Side-chain chemistry of a minibinder against a bacterial GAF domain protein

A surface made largely of loops, with charged groups among its nonpolar ones, poses a chemical problem. Burying hydrocarbon releases ordered water, but any charge or backbone group buried along with it needs a new partner. The site on this target, a bacterial GAF domain-containing protein, was such a surface, and the binder was a 68-residue minibinder with two main helices. All structures and effects described here were computed rather than measured, with each effect judged by how a structure prediction model scored the interface.

Target sequence: MHINPERSDRPDYDLLVRQVTSVLEGERDLTANASQFSALVYDTLSSLNWAGFYFTVPSKKGEGQDLLVGPFQGKPACARIPFGRGVCGTTAVKRETIVVPDVHAFPGHIACDSASASEIVIPVIKDDKLIGVFDIDSPKPDRFSEEDRAGLEAMLAAFIAATDF

Starting binder: RRFSAEGLSPAERVDRFIDNAAFIAEYLRIIIRATRGLRPRARRRIVRQAFEDAIASLRRQARRYFGR

Backbone model:
């Protein structure tokens, strides 16, 4: 059981990167570390309704690739997202972070959780291979600033450094 | 500024709609670029879906800001 008496709109990302490193020390397993990372993000940032991973897998039809839900915090979500669909699928093909201030304006947005109003999705890339994406949703519009983007990318980089793929 | 039409002037509604249209155009650019290496049939399917999604989004934004 973890206890989080407070979440912050203005996180100290330098501290959070050190916390990722500390929490993940001594364990390199993908499932364990992705679970811990999702929980840490969900626990420390305010106004989130989902934080979790999708991992690259072969398409069900054998043509191309899909994203399959991995470890996460929040309500049940879409299990599988084709590359190119929604924010997550678009991030997978772009291979760059996408910040979405208003999910209702994003083409092909699938409302896996109708409470979401804004979203940030960060590609997980190791040795030029797209492992998956890390997806964070908020019920607040325009929740994710440039400071949040940079801080979350730094946290994810620490996760990637600590983890065997 | 991208969140709701409530309390917006007509000029502000146009600006928000144009901003959303620019975002939709960027989405299409991403899909078209990212699918260049795919087999032609797979690419056509993804690009067609992306255009359908873009048109649907544009109609949603028009209803949102102009009631159409």
């Amino acid at each position: 059981m973890h206890i989080n008496p407070e979440r912050s709109d203005r996180p100290d990302y330098d501290l959070l990167v050190r916390q990722v490193t500390s929490v993940l020390e001594g364990e390199r397993d993908l499932t364990a570390n992705a679970s811990q990372f999702s929980a840490l993000v969900y626990d420390t940032l305010s106004s989130l309704n989902w934080a979790g991973f999708y991992f690259t897998v072969p398409s069900k039809k054998g043509e191309g690739q899909d994203l399959l839900v991995g470890p996460f915090q929040g309500k049940p979500a879409c299990a599988r997202i084709p590359f190119g669909r929604g924010v997550c699928g678009t991030t997978a093909v772009k291979r760059e972070t996408i910040v979405v201030p208003d999910v209702h304006a994003f083409p092909g947005h699938i409302a896996c959780d109708s409470a979401s109003a804004s979203e940030i999705v960060i590609p997980v890339i190791k040795d030029d291979k797209l492992i998956g994406v890390f997806d964070i949703d908020s019920p607040k519009p325009d929740r994710f600033s440039e400071e949040d983007r940079a801080g979350l990318e730094a946290m994810l980089a620490a996760f990637i450094a600590a983890t065997d793929f | 500024r991208r969140f709701s039409a409530e309390g917006l002037s007509p000029a502000e509604r146009v600006d928000r709609f144009i901003d959303n249209a620019a975002f939709i155009a960027e989405y299409l650019r991403i899909i078209i670029r990212a699918t260049r290496g795919l087999r032609p049939r797979a690419r056509r399917r993804i690009v067609r879906q992306a255009f359908e999604d873009a048109i649907a989004s544009l109609r949603r934004q028009a209803r949102r800001y102009f009631g159409r």

At the start, binder helix 1 laid Phe23, Ile24 and Tyr27 against target Phe106 and Pro107, and continued toward target Thr90, Val93 and Lys94. Helix 2 offered a more polar face, forming salt bridges with target Arg85 and Asp102 and hydrogen bonds to the backbone of target His104 and Ala105. Each round mutated the best binder so far, called the baseline, and was compared with it.

1. Arginine 45 to lysine, serine 57 to alanine and glutamine 61 to arginine, all in helix 2, were together computed to be unfavorable, and the baseline stood. Ala57 still touched target Pro107 but had no hydroxyl to bond to the backbone of target Ala105. Arg61 preserved the hydrogen bond to target His104, while Lys45 gave up a faint contact with target Glu63. Binder Phe3 also lost much of its packing. The missing hydroxyl was a plausible cause, although it was not tested alone.

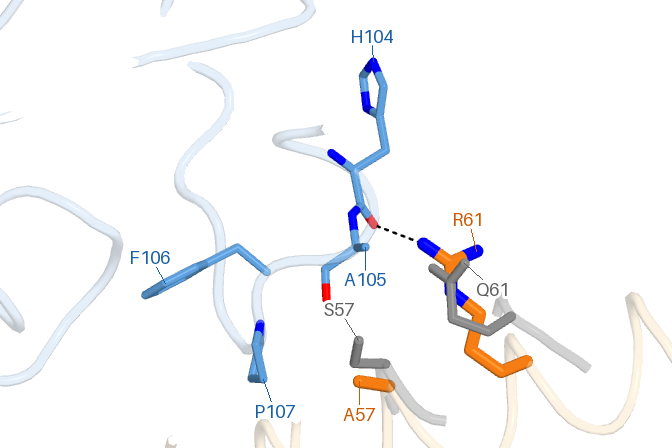
Glutamine 61 to arginine and serine 57 to alanine beside target His104, Ala105, Phe106 and Pro107, with old side chains in gray, new ones in orange and target residues in blue. Dashes in these pictures mark polar contacts in a single prediction; the description keeps to bonds found in a majority of the models.

2. Alanine 42 to valine, early in helix 2, was predicted to stabilize the complex greatly and entered the baseline. Alanine had made no lasting contact, whereas valine rested against target Glu63 and Gly64, and binder Arg39 gained a salt bridge to that glutamate. The added methyl groups probably filled a gap beside the target loop, where glycine left the backbone accessible.

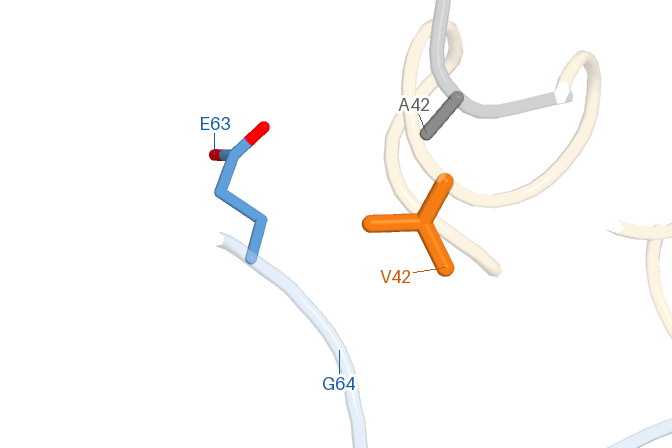
Alanine 42 to valine, with target Glu63 and Gly64.

3. Arginine 1 to glutamine, phenylalanine 23 to methionine and tyrosine 27 to phenylalanine had a positive predicted effect, and all were carried forward. In helix 1, flexible Met23 reached target Ala105 as well as Phe106. Phe27 covered target Thr90, Phe106 and Pro107 as tyrosine had, and the N-terminal Gln1 lost a marginal contact with target Pro141. A closer methionine fit or the removal of a hydroxyl from a nonpolar patch could have helped, but their contributions could not be separated.

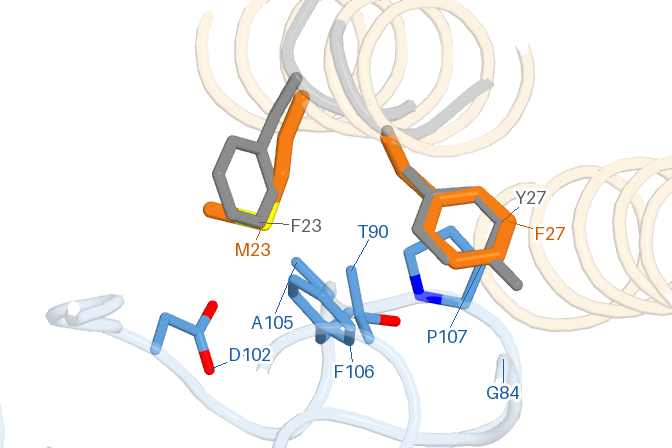
Tyrosine 27 to phenylalanine and phenylalanine 23 to methionine, near target Thr90, Ala105, Phe106 and Pro107.

4. Phenylalanine 3 to tryptophan, in the N-terminal loop, left the score essentially unchanged and was not kept. In this baseline's model Phe3 had no persistent partner, while the larger indole lay against target His104. The benefit of that contact may have been offset by the cost of holding a mobile loop still.

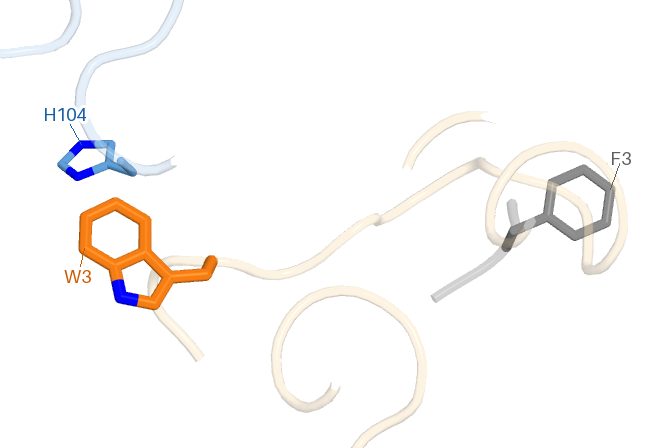
Phenylalanine 3 to tryptophan near target His104, with the old binder superimposed on the new pose.

5. Tyrosine 65 to phenylalanine, near the end of helix 2, was computed to be neutral, so tyrosine stayed. Neither ring engaged the target steadily, which suggested that the hydroxyl had no role at the interface.

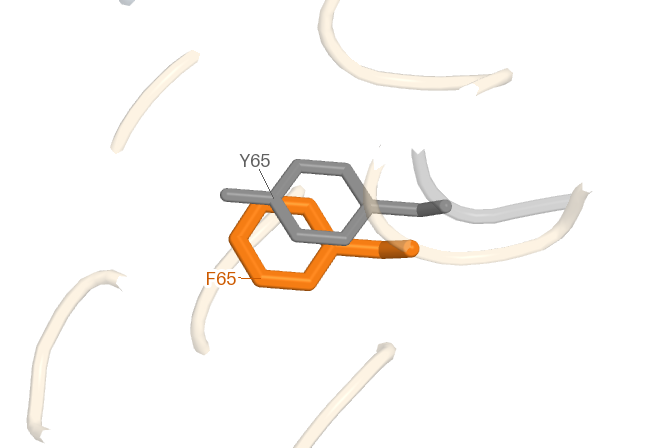
Tyrosine 65 to phenylalanine, with no target residue near enough to draw.

6. Phenylalanine 27 to tryptophan with arginine 60 to glutamate was about equal by the score, and neither was adopted. Trp27 stayed on target Phe106 and Pro107 and hydrogen-bonded to target Thr90. In helix 2, Glu60 lacked the arginine's glancing contacts with target His104 and Phe106. Binder Thr35 gained packing against target Val93, while binder Arg39 and Asp53 lost theirs against target Glu63 and Pro107, respectively. Position 27 appeared to have room for a larger ring, though opposing effects might have cancelled.

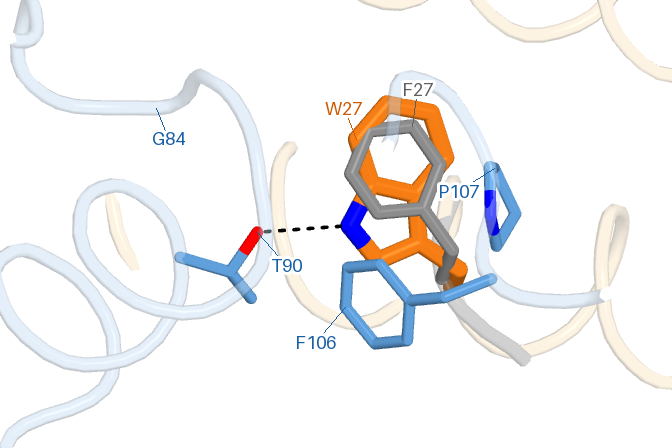
Phenylalanine 27 to tryptophan, with target Gly84, Thr90, Phe106 and Pro107.

7. Phenylalanine 27 to tyrosine and arginine 64 to leucine were jointly predicted to destabilize the complex and were dropped. Tyr27 retained the ring's packing and added a hydrogen bond to the backbone of target Gly84. Leu64, late in helix 2, lost the arginine's light contacts with target Asp102 and His104. The new bond may not have repaid the cost of stripping water from the hydroxyl, or the positive charge near target Asp102 may have been missed.

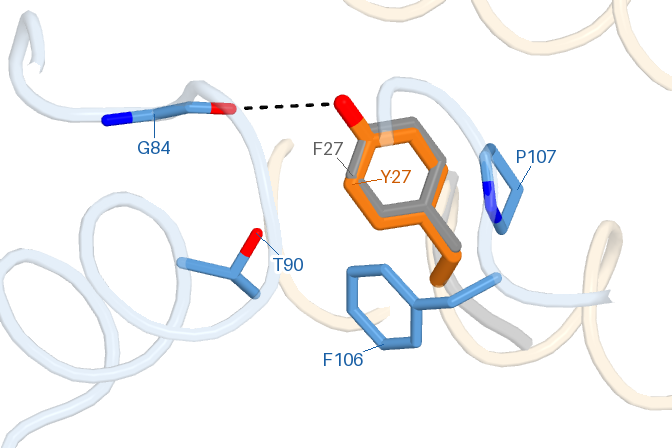
Phenylalanine 27 to tyrosine, with target Gly84, Thr90, Phe106 and Pro107.

8. Isoleucine 24 to glutamate, in helix 1, was computed to be strongly unfavorable and was discarded. Isoleucine had sat against target Pro107, but with glutamate the model could not place the binder reliably, so no new contacts could be assigned. A likely reason was that a proline ring offers a carboxylate nothing to replace its water shell.

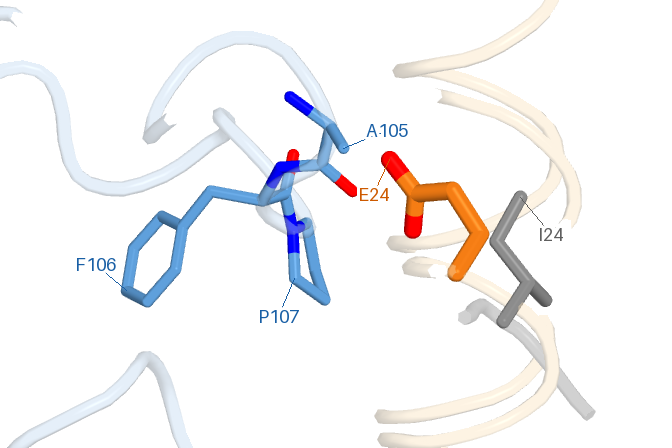
Isoleucine 24 to glutamate, with target Ala105, Phe106 and Pro107.

9. Alanine 34 to glycine with phenylalanine 66 to leucine was superior by the score and became the baseline. In helix 1, Gly34 only grazed target Val93, where alanine had packed, but binder Ile31 and Thr35 now closed onto that valine. Binder Arg39 lost some packing against target Glu63. Removing a methyl group may have let the helix settle closer. Position 66, in helix 2, had no regular target contact before or after, yet an indirect contribution could not be excluded.

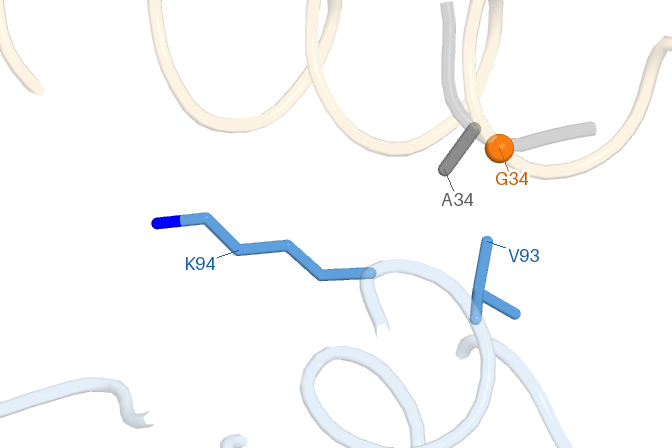
Alanine 34 to glycine, with target Val93 and Lys94.

10. Arginine 39 to serine, in the loop between the helices, had no appreciable predicted effect, and arginine remained. A hydrogen bond to target Glu63 replaced the salt bridge. Water screens exposed charges, which might explain why a neutral donor served about equally well.

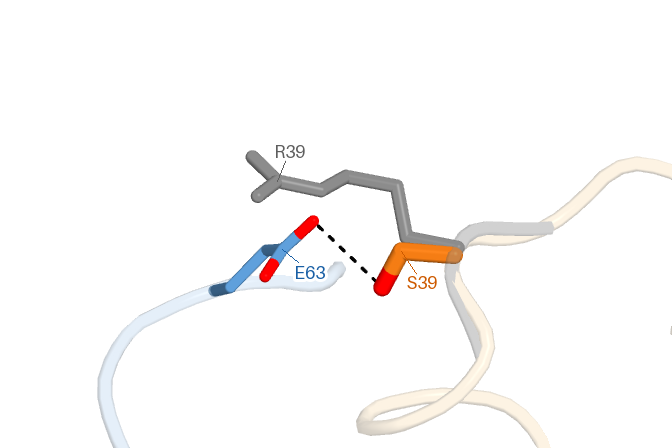
Arginine 39 to serine, with target Glu63.

11. Aspartate 53 to tryptophan, in the middle of helix 2, was predicted to destabilize the complex severely and was rejected. Aspartate had paired with target Arg85 while fitting against target Pro107 and Gly108. The mutant binder adopted a different pose, with Trp53 merely brushing target Ile125. Loss of the charge pair and the bulk of the indole probably both worked against the original arrangement.

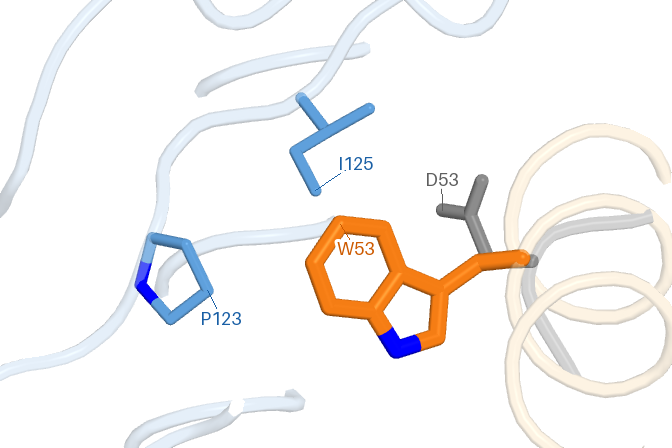
Aspartate 53 to tryptophan near target Pro123 and Ile125, with the old binder superimposed on the new pose.

12. Arginine 41 to proline scored level with the baseline and was not retained. Both residues only skimmed target Glu63. Proline often disrupts helices, but this position lay at the start of helix 2, where its missing amide hydrogen was presumably not needed.

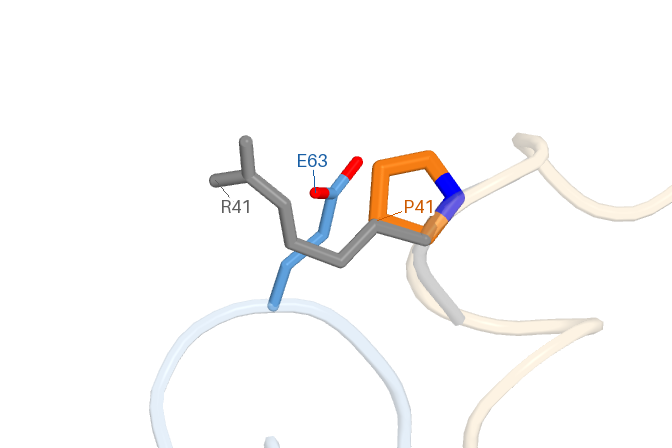
Arginine 41 to proline, with target Glu63.

13. Phenylalanine 3 to tryptophan, phenylalanine 27 to leucine and valine 42 to isoleucine had a large negative predicted effect, leaving the baseline in place. Phe3 had by now returned to target Pro101, Asp102, Pro141 and Asp142, and Trp3 reached all but the last. Leu27 held target Phe106 and Pro107 but lost Thr90, while Ile42 matched valine's contacts. Binder Arg2 and Met23 lost packing against target Asp142 and Phe106, respectively, although binder Asn20 gained target Ala105. Because Trp3 had been neutral on an earlier baseline, the lost ring at 27 was a reasonable suspect, but crowding at 42 or a changed setting for Trp3 remained possible.

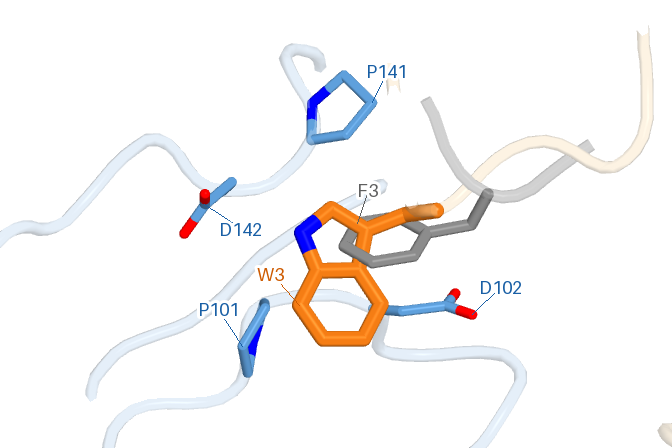
Phenylalanine 3 to tryptophan, with target Pro101, Asp102, Pro141 and Asp142.

14. Aspartate 53 to methionine with glutamine 61 to tryptophan was inferior by the score and was set aside. Met53 lay against target Arg85 and Gly108, without the salt bridge or the contact with target Pro107. Trp61 kept the backbone hydrogen bond to target His104 and extended its packing to target Pro107. Other contacts appeared, including a hydrogen bond from binder Gln49 to the backbone of target Phe83, but binder Arg2 lost its salt bridge to target Asp142 and binder Phe3 left target Pro101. Read alongside round 11, this suggested that extra packing was a poor substitute for the carboxylate at 53.

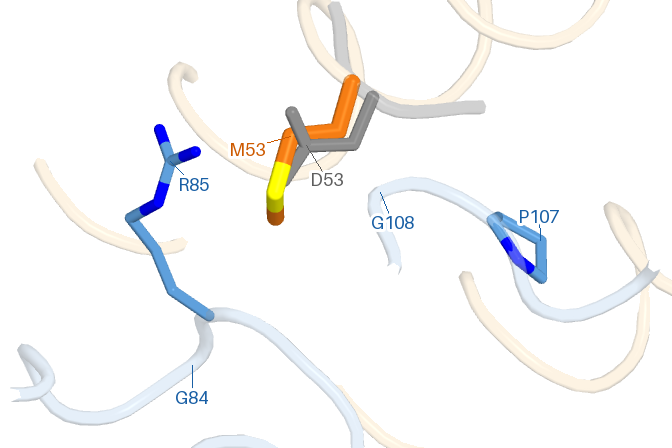
Aspartate 53 to methionine, with target Gly84, Arg85, Pro107 and Gly108.

15. Serine 4 to aspartate made no real difference to the computed result, so serine stayed. Neither residue held a target contact from this N-terminal loop position, and the added charge probably remained in water.

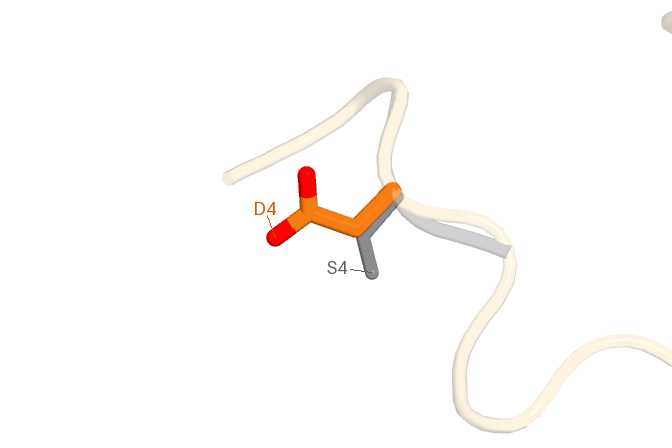
Serine 4 to aspartate, with no target residue within drawing distance.

16. Arginine 45 to histidine, isoleucine 46 to tryptophan and serine 57 to methionine, all in helix 2, were computed to be unfavorable and were not carried forward. His45 and Met57 lost hydrogen bonds to the backbone of target Glu63 and Ala105, respectively, though Met57 packed against target His104, Ala105 and Pro107. Trp46 covered target Phe83, Gly84 and Val93, a patch isoleucine had hardly reached. Helix 1 gained contacts, including a salt bridge from binder Glu26 to target Lys94, but binder Ile31 lost target Gly84, Thr90 and Val93. The indole may have displaced Ile31, and the lost hydrogen bonds may have added to the cost.

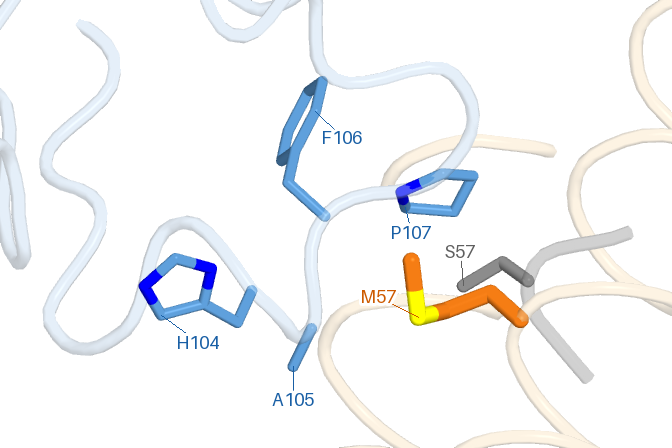
Serine 57 to methionine, with target His104, Ala105, Phe106 and Pro107.

The best design was the baseline from round 9, carrying Gln1, Met23, Phe27, Gly34, Val42 and Leu66. It was far superior to the start by the score, and its interface was predicted with confidence.

Final binder: QRFSAEGLSPAERVDRFIDNAAMIAEFLRIIIRGTRGLRPRVRRRIVRQAFEDAIASLRRQARRYLGR

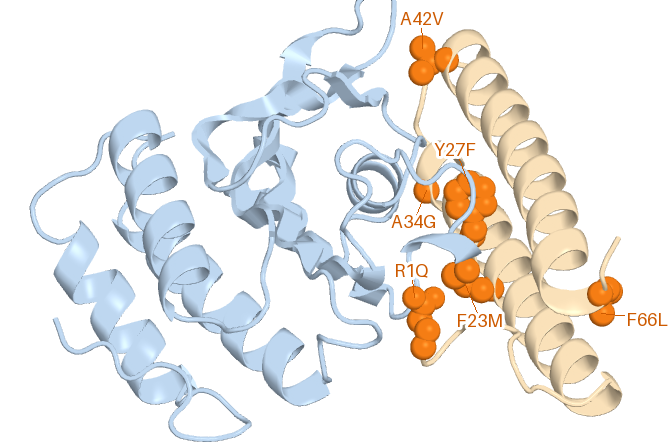
The whole final complex, with the target in pale blue, the binder in pale orange and side chains that differ from the start as orange spheres.

The predictions favored a nonpolar face on helix 1. Binder Met23, Ile24 and an aromatic ring at 27 covered the patch around target Phe106 and Pro107, while Ile31 and Thr35, beside a small residue at 34, met target Val93. Valine at 42, against target Glu63 and Gly64, gave the only predicted gain traceable to a single mutation. Along the rest of helix 2, the predictions favored polar partners: above all Asp53 for target Arg85, accompanied by Arg64 for target Asp102 and hydrogen-bond donors at 45, 57, 60 and 61 for the target backbone. Binder Arg2 and Phe3 added less consistent contacts around target Pro141 and Asp142, and positions 4, 39, 41 and 65 tolerated the mutations tried.

The clearest things to avoid, by these predictions, were a negative charge at 24 and a bulky, uncharged residue at 53. Combined mutations argued more tentatively against removing the ring at 27 or trading the hydroxyl at 57 for a nonpolar side chain.